Client: The target is the ribonuclease P protein component from Candidatus Falkowbacteria.

Target sequence: MLPKENRITKKNEFDAFFGKEFKRAGGYSVSSKNFVIKSIMKKDGKSRIGFIINTKVDKRASVRNKIKRQVREVFHMNLNNLKKTVEILVVIQKGAKSLDFGQIEEEIVDLLKKMQLL

Starting binder sequence: QNITKLRRRRDEDGVTVTATITVDGIEYTAEVSIEDDDPDYPSYVLRRADDEEDDGPPFDIDIDPESIAEHQSNPAIAQLAIDLYNLAQQ

Co-folded model of the target and the binder:
Amino acid sequence: MLPKENRITKKNEFDAFFGKEFKRAGGYSVSSKNFVIKSIMKKDGKSRIGFIINTKVDKRASVRNKIKRQVREVFHMNLNNLKKTVEILVVIQKGAKSLDFGQIEEEIVDLLKKMQLL
Amino acid sequence: QNITKLRRRRDEDGVTVTATITVDGIEYTAEVSIEDDDPDYPSYVLRRADDEEDDGPPFDIDIDPESIAEHQSNPAIAQLAIDLYNLAQQ
Repeated sequence: MLPKENRITKKNEFDAFFGKEFKRAGGYSVSSKNFVIKSIMKKDGKSRIGFIINTKVDKRASVRNKIKRQVREVFHMNLNNLKKTVEILVVIQKGAKSLDFGQIEEEIVDLLKKMQLL
Repeated sequence: QNITKLRRRRDEDGVTVTATITVDGIEYTAEVSIEDDDPDYPSYVLRRADDEEDDGPPFDIDIDPESIAEHQSNPAIAQLAIDLYNLAQQ
């Protein structure tokens, strides 16, 4: 379970990943078929990760929550290996529904390497 | 405000509560879910019930329950979100 101090859960914190504010913060974005990962560098503090899933992935909360749990676990497993202190937003796309945990892990880790965070 | 279609459903992994509210003639559906394994971070969704006019996908986000009302500027919708969270905990 991802610790409280490593979670993004407030509206203004999510809002930082969109629009002109994201660009001015030097925000960086990478994408795969099933995920968009956005990052903003921090000078101090702890890395924090926020999770968003599009309801069009599945209308059932139980299905969406299972996918989010798997994605959160990948970040929990890699939290202490991040090379930089960052704010991260993960946007889970429609195709993620078809993935098992190993596929989710591989795809996210590849994105984090592209971002030079792992 | 007119709250309808209130439903609480238990599944294998948690509880989901949904309801519909009409605000200024626009119908919205709100959803709060709490996972058994991560009870401190409920999921929250708000969408327009008529969906045909809304091209933007509503997002399901993990929220801090102490700040659930901060995600909505409309006080009736904010109160509904709090009420759904309280029902999901029961």

Consultant: All structures and binding effects here are computed, not measured.

Client: Does mutating the binder's Ile63 to Glu and His71 to Phe give stronger binding than the starting design?

Consultant: No, predicted binding weakens. Loop position 63 only grazes target Thr9 either way. Phe71, also in a loop, keeps the packing on target Lys10 and Lys11 and adds Phe14, but loses histidine's hydrogen bond to the Thr9 backbone. Binder Pro57 and Pro58 lose contacts too. Neither mutation can be blamed alone.

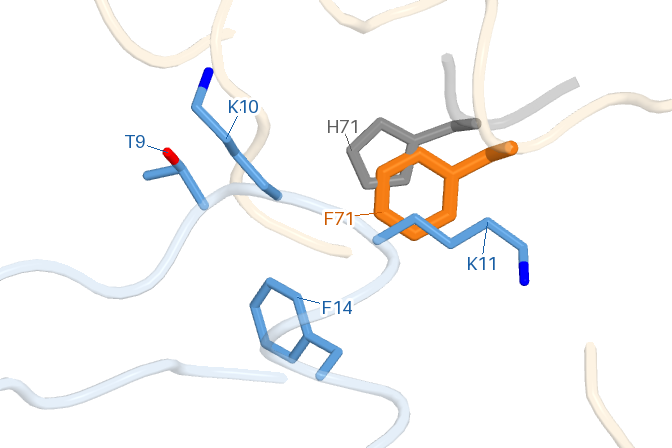
Binder His71 to Phe, old side chain gray and new orange, with target Thr9, Lys10, Lys11 and Phe14 in blue. Each close-up shows one of several predicted models, with close polar atoms joined by dashes; the text follows the consensus of the predictions, so the two can differ.

Client: How does Ser67 to Asn compare with the starting design in affinity?

Consultant: The predictions match closely. This loop serine only brushes target Thr9 and Lys10, and asparagine brushes just Lys10, so little seems at stake.

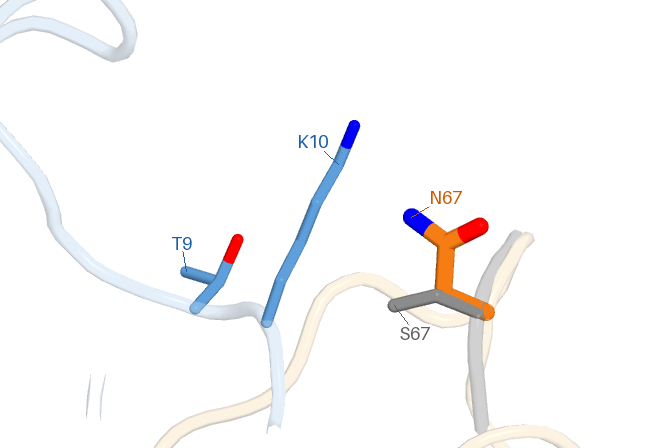
Ser67 to Asn, with target Thr9 and Lys10.

Client: I'm tempted to drop Val45 to Pro. Would I miss a better binder?

Consultant: No, drop it; predicted binding declines sharply. Valine in the binder's fourth strand rests against target Thr55, whereas proline hardly reaches Thr55 or Arg64. Proline also lacks a backbone amide hydrogen, so it may disturb the sheet.

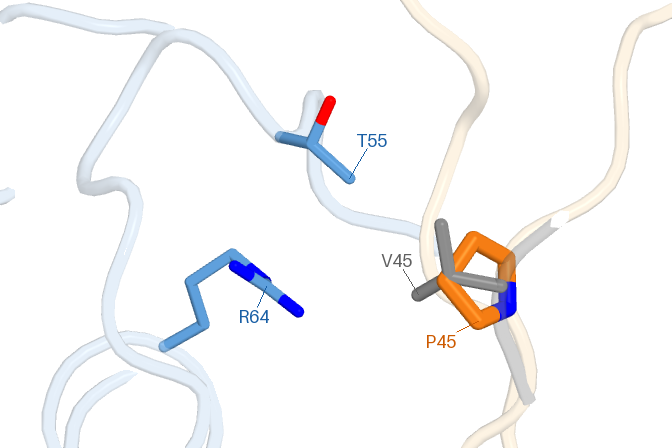
Val45 to Pro, with target Thr55 and Arg64.

Client: Is binding impaired by Glu31 to Lys with Glu35 to Val?

Consultant: Yes, severely, in the prediction. In the binder's third strand, Glu31 forms a salt bridge with target Arg64, and Glu35 with target Arg69 and Arg72. The mutant cannot be placed reliably, so its contacts are unknown. Removing both acids and adding a positive charge probably suits this arginine-rich surface poorly.

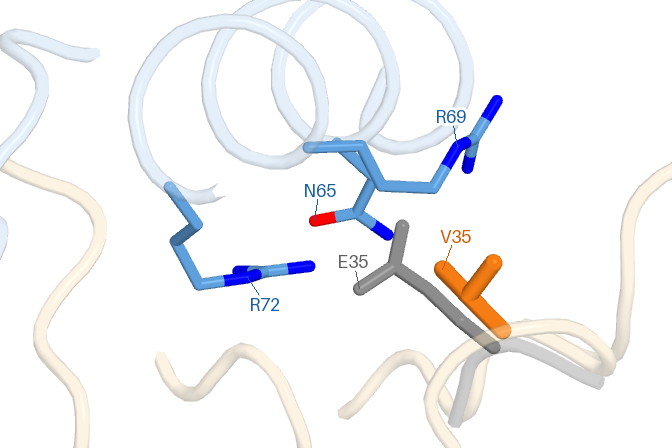
Glu35 to Val, overlaid on the earlier design's pose, with target Asn65, Arg69 and Arg72.

Client: How does Pro57 to Lys affect the thermodynamic favourability of binding?

Consultant: It is predicted to be essentially unaffected. The loop proline lies against target Asn54 and Lys56, while lysine finds no lasting contact, which suggests that this packing contributes little.

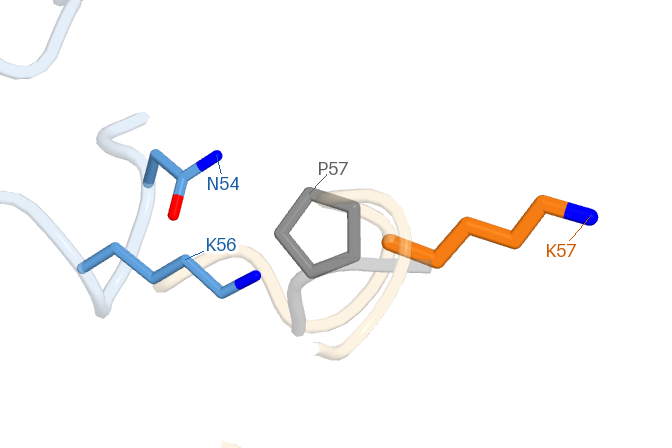
Pro57 to Lys, with target Asn54 and Lys56.

Client: Does Phe59 to Tyr with His71 to Phe bring stronger binding?

Consultant: Yes, stronger binding is predicted, and this becomes the best design so far. In the binder's fifth strand, Tyr59 keeps the ring's contacts with target Ile52 and Asn54 and also reaches Val91. Binder Phe71 gives up target Thr9 and Lys10, keeps Lys11 and gains Phe14. Broader hydrophobic contact may explain the gain, though the credit cannot be divided. Both mutations carry forward.

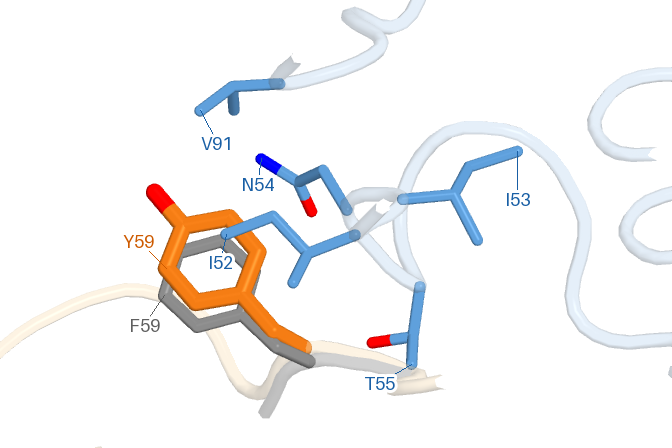
Phe59 to Tyr, with target Ile52, Asn54 and Val91.

Client: How does Asp13 to Glu, with Phe71 to His, compare with the best design so far?

Consultant: Its predicted affinity falls short. Loop residue 13 keeps its salt bridge to target Arg69 but stops packing against it. His71 regains target Thr9 and Lys10 and still touches Lys11 and Phe14, while binder Asp62 loses its salt bridge to target Arg7. These mixed changes don't single out a cause.

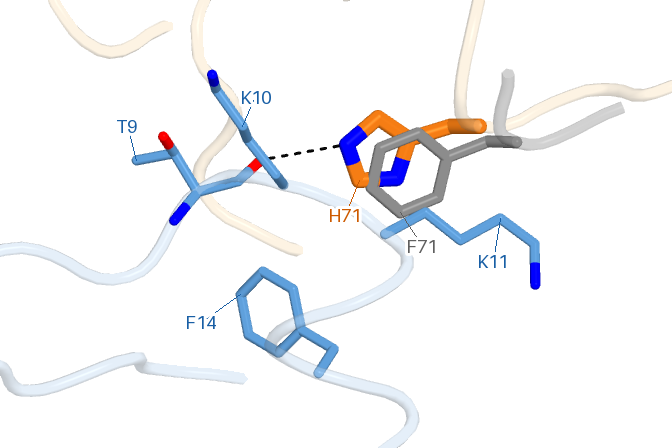
Phe71 to His, with target Thr9, Lys10, Lys11 and Phe14.

Client: Would dropping Phe71 to Leu mean missing a better binder?

Consultant: No, it is expected to bind about the same. Leucine stays against target Lys11 but loses Phe14, so that aromatic contact appears dispensable.

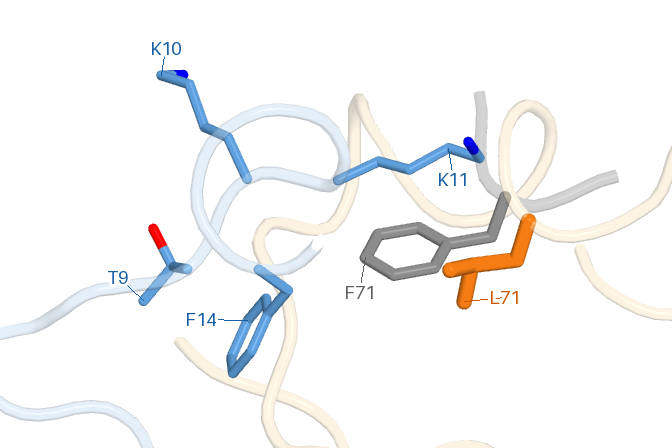
Phe71 to Leu, with target Lys11 and Phe14.

Client: Is binding impaired by Asp13 to Tyr with Ser67 to Asp?

Consultant: Yes, modelled binding is impaired. Tyr13 leans on target Arg69 but cannot form aspartate's salt bridge, and binder Ser33 loses its hydrogen bond to target Asn65. Binder Asp67 gains packing and a salt bridge with target Lys10, apparently without making up the difference.

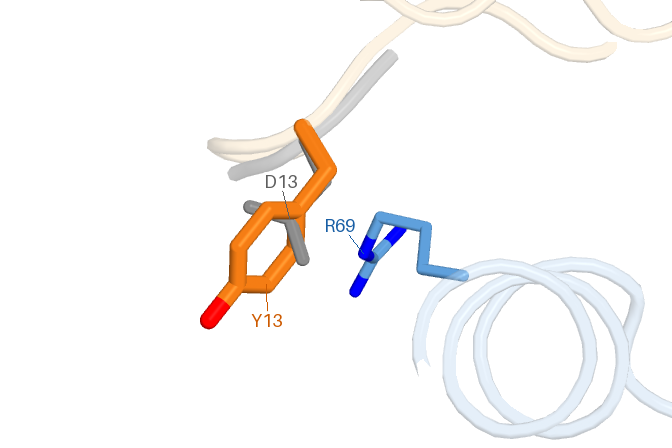
Asp13 to Tyr, with target Arg69.

Client: What does Tyr41 to Leu do to the favourability of binding?

Consultant: The computed favourability hardly moves. The loop tyrosine covers target Lys4, Arg7 and Thr9. Leucine retains Arg7 and Thr9, which seems to be enough.

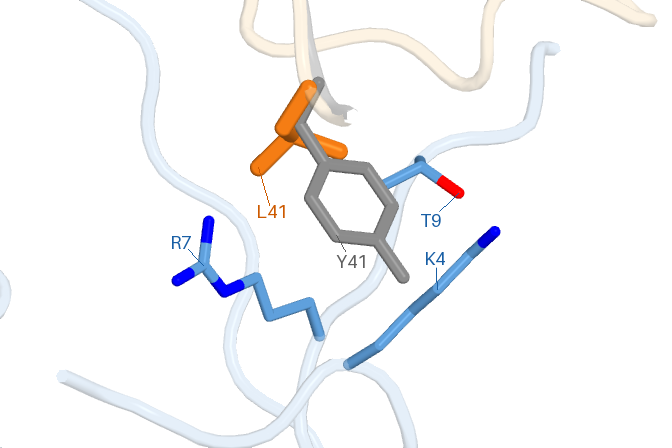
Tyr41 to Leu, with target Lys4, Arg7 and Thr9.

Client: Does Glu35 to Thr strengthen binding?

Consultant: No, predicted binding matches the best design so far. Threonine still touches target Asn65 but loses the salt bridges to Arg69 and Arg72. Neighbouring acids may compensate: binder Asp37 now pairs with target Arg69, and binder Asp38 settles against target Arg72.

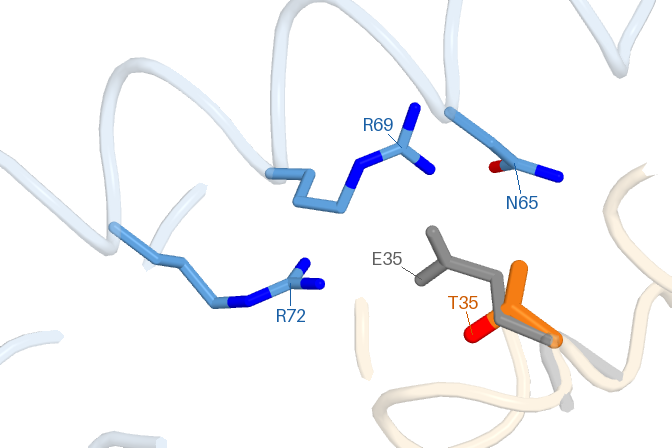
Glu35 to Thr, with target Asn65, Arg69 and Arg72.

Client: I would like to know how Ser33 to Thr with Asp60 to Ser compares in affinity.

Consultant: It is predicted to fall short of the best design so far. Thr33 loses serine's hydrogen bond to target Asn65. In the binder's fifth strand, Ser60 keeps the backbone pairing with target Ile53, but aspartate's salt bridges to target Arg64 and Lys68 give way to a hydrogen bond with Lys68. The lost charge is a plausible cause, though it isn't isolated.

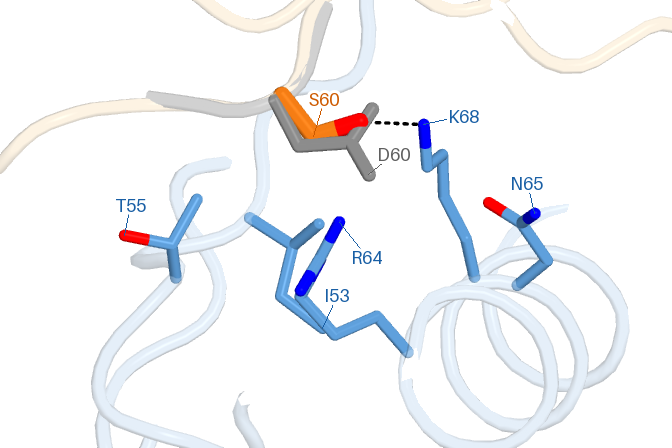
Asp60 to Ser, with target Ile53, Arg64 and Lys68.

Client: I'm tempted to drop Ser43 to Gly. Would I miss a better binder?

Consultant: Yes, keep it; predicted binding improves, making this the best design so far. The fourth-strand serine hydrogen-bonds to target Asn65 and Lys68, while glycine scarcely meets Lys68. However, binder Asp62 gains a backbone hydrogen bond with target Phe51, and binder Asp11 and Pro57 pick up target Ser62 and Lys56, respectively. Removing the side chain may let the two proteins' strands pair more fully.

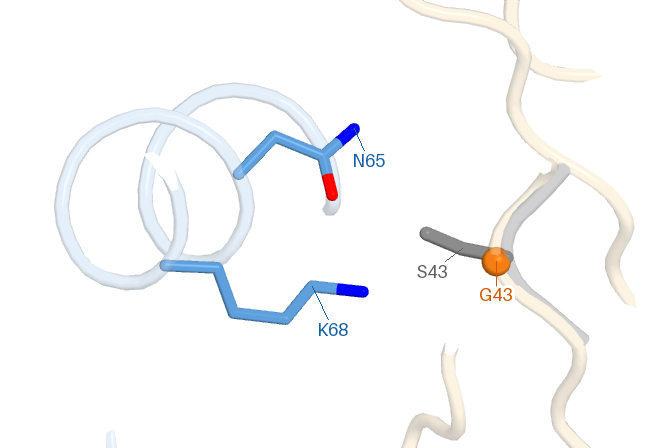
Ser43 to Gly, with target Asn65 and Lys68.

Client: Is binding impaired by Tyr59 to Lys?

Consultant: No, it's preserved in the prediction. Tyrosine spans target Ile52, Ile53, Asn54 and Val91, whereas lysine touches only Ile52. The contacts don't explain why that costs so little. Tyrosine stays.

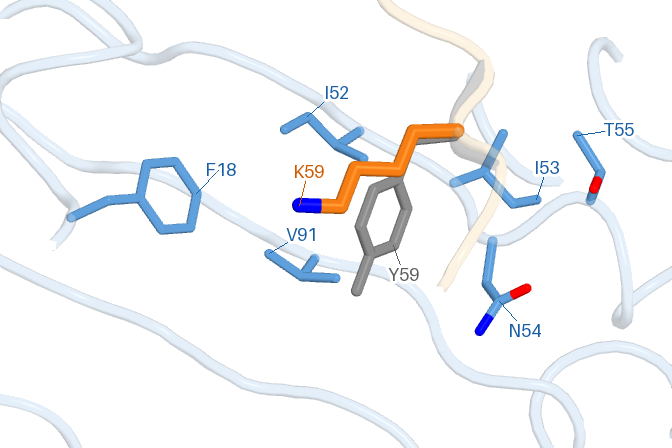
Tyr59 to Lys, with target Ile52, Ile53, Asn54 and Val91.

Client: How is the favourability of binding affected by Ser33 to Ala with Ser67 to Phe?

Consultant: It is predicted to go down steeply. Beforehand, binder Ser33 hydrogen-bonds to target Asn65, and binder Ser67 skims target Lys10. Alanine cannot make that bond, but no trustworthy arrangement emerges for this design, so the cause remains uncertain.

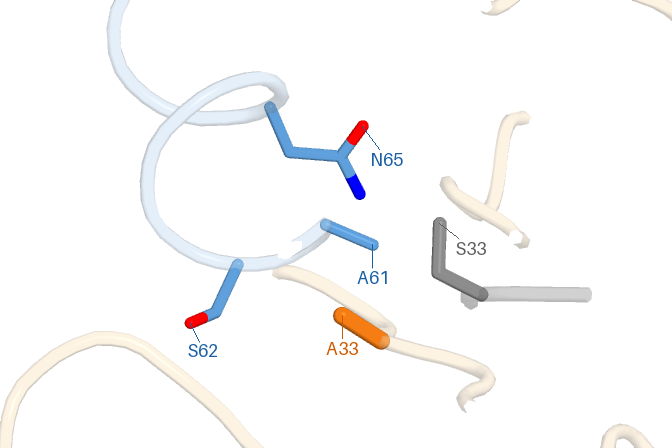
Ser33 to Ala, with target Ala61, Ser62 and Asn65.

Client: Does Tyr59 to His with Glu70 to Tyr bring stronger binding?

Consultant: No, computed binding weakens. His59 keeps only target Ile52, and binder loop position 70 stays at the fringe, near target Lys11. Since lysine at 59 sheds the same contacts harmlessly, lost packing alone doesn't account for this.

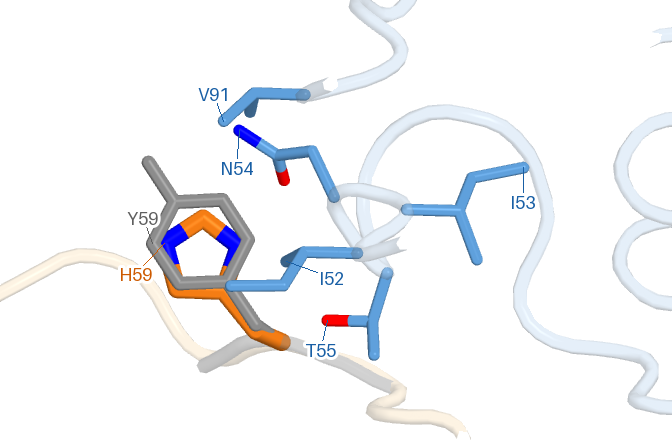
Tyr59 to His, with target Ile52, Ile53, Asn54 and Val91.

Client: How does Glu35 to Asp with Ser67 to Phe compare with the best design so far?

Consultant: It outperforms it in predicted affinity, and both mutations carry forward. The shorter Asp35 keeps the salt bridges to target Arg69 and Arg72, while binder Asp37 and Asp38 add contacts with those arginines. Binder Phe67 lies against target Lys10, which serine hardly reached. Either mutation could be responsible. Phe67 is evidently tolerable here, which casts suspicion on Ala33 in the earlier pairing.

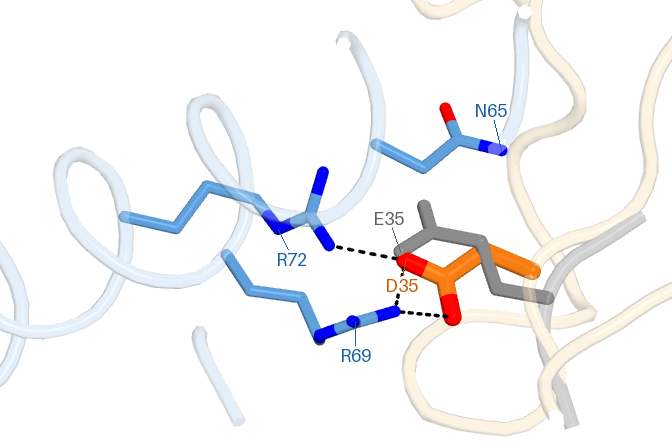
Glu35 to Asp, with target Asn65, Arg69 and Arg72.

Client: Would leaving out Asp64 to Tyr mean missing a better binder?

Consultant: No, leave it out; predicted binding declines greatly. The loop aspartate sits against target Thr9, their backbones hydrogen-bonded. Tyrosine touches target Lys4 and Thr9 but loses that bond, perhaps because its bulk displaces the loop.

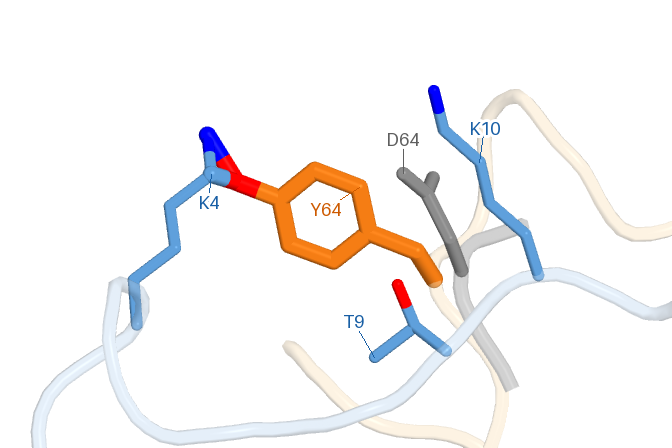
Asp64 to Tyr, with target Lys4, Thr9 and Lys10.

Client: Which design is best overall?

Consultant: The one combining Glu35 to Asp, Ser43 to Gly, Phe59 to Tyr, Ser67 to Phe and His71 to Phe. It is predicted to bind far better than the start, with a confidently modelled interface.

Final sequence: QNITKLRRRRDEDGVTVTATITVDGIEYTAEVSIDDDDPDYPGYVLRRADDEEDDGPPYDIDIDPEFIAEFQSNPAIAQLAIDLYNLAQQ

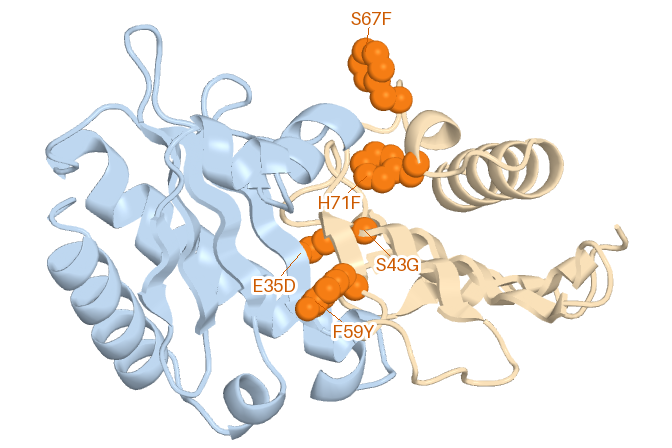
The final complex, target pale blue and binder pale orange, with side chains that differ from the start as orange spheres.

Client: What does this target want from a binder?

Consultant: The predictions favour acids facing its basic surface. Binder Asp13, Asp35, Asp37 and Asp38 gather around target Arg69 and Arg72, while binder Glu31, Asp60 and Asp62 between them meet target Arg7, Arg64, Lys68 and Arg72. The acid at 35 seems expendable when its neighbours step in.

They also favour backbone hydrogen bonds, from binder Pro58, Asp60, Asp62 and Asp64 to target Thr55, Ile53, Phe51 and Thr9, respectively, with glycine at binder position 43.

For packing, the favoured binder has valine at 45 and aromatic rings at 41, 59, 67 and 71, although leucine serves at 41 or 71 and lysine at 59.

The predictions argue against proline at 45 and tyrosine at 64. With less certainty, because these mutations come paired with others, they also discourage reversing the charge of binder Glu31 or replacing its Asp13, Ser33 or Asp60.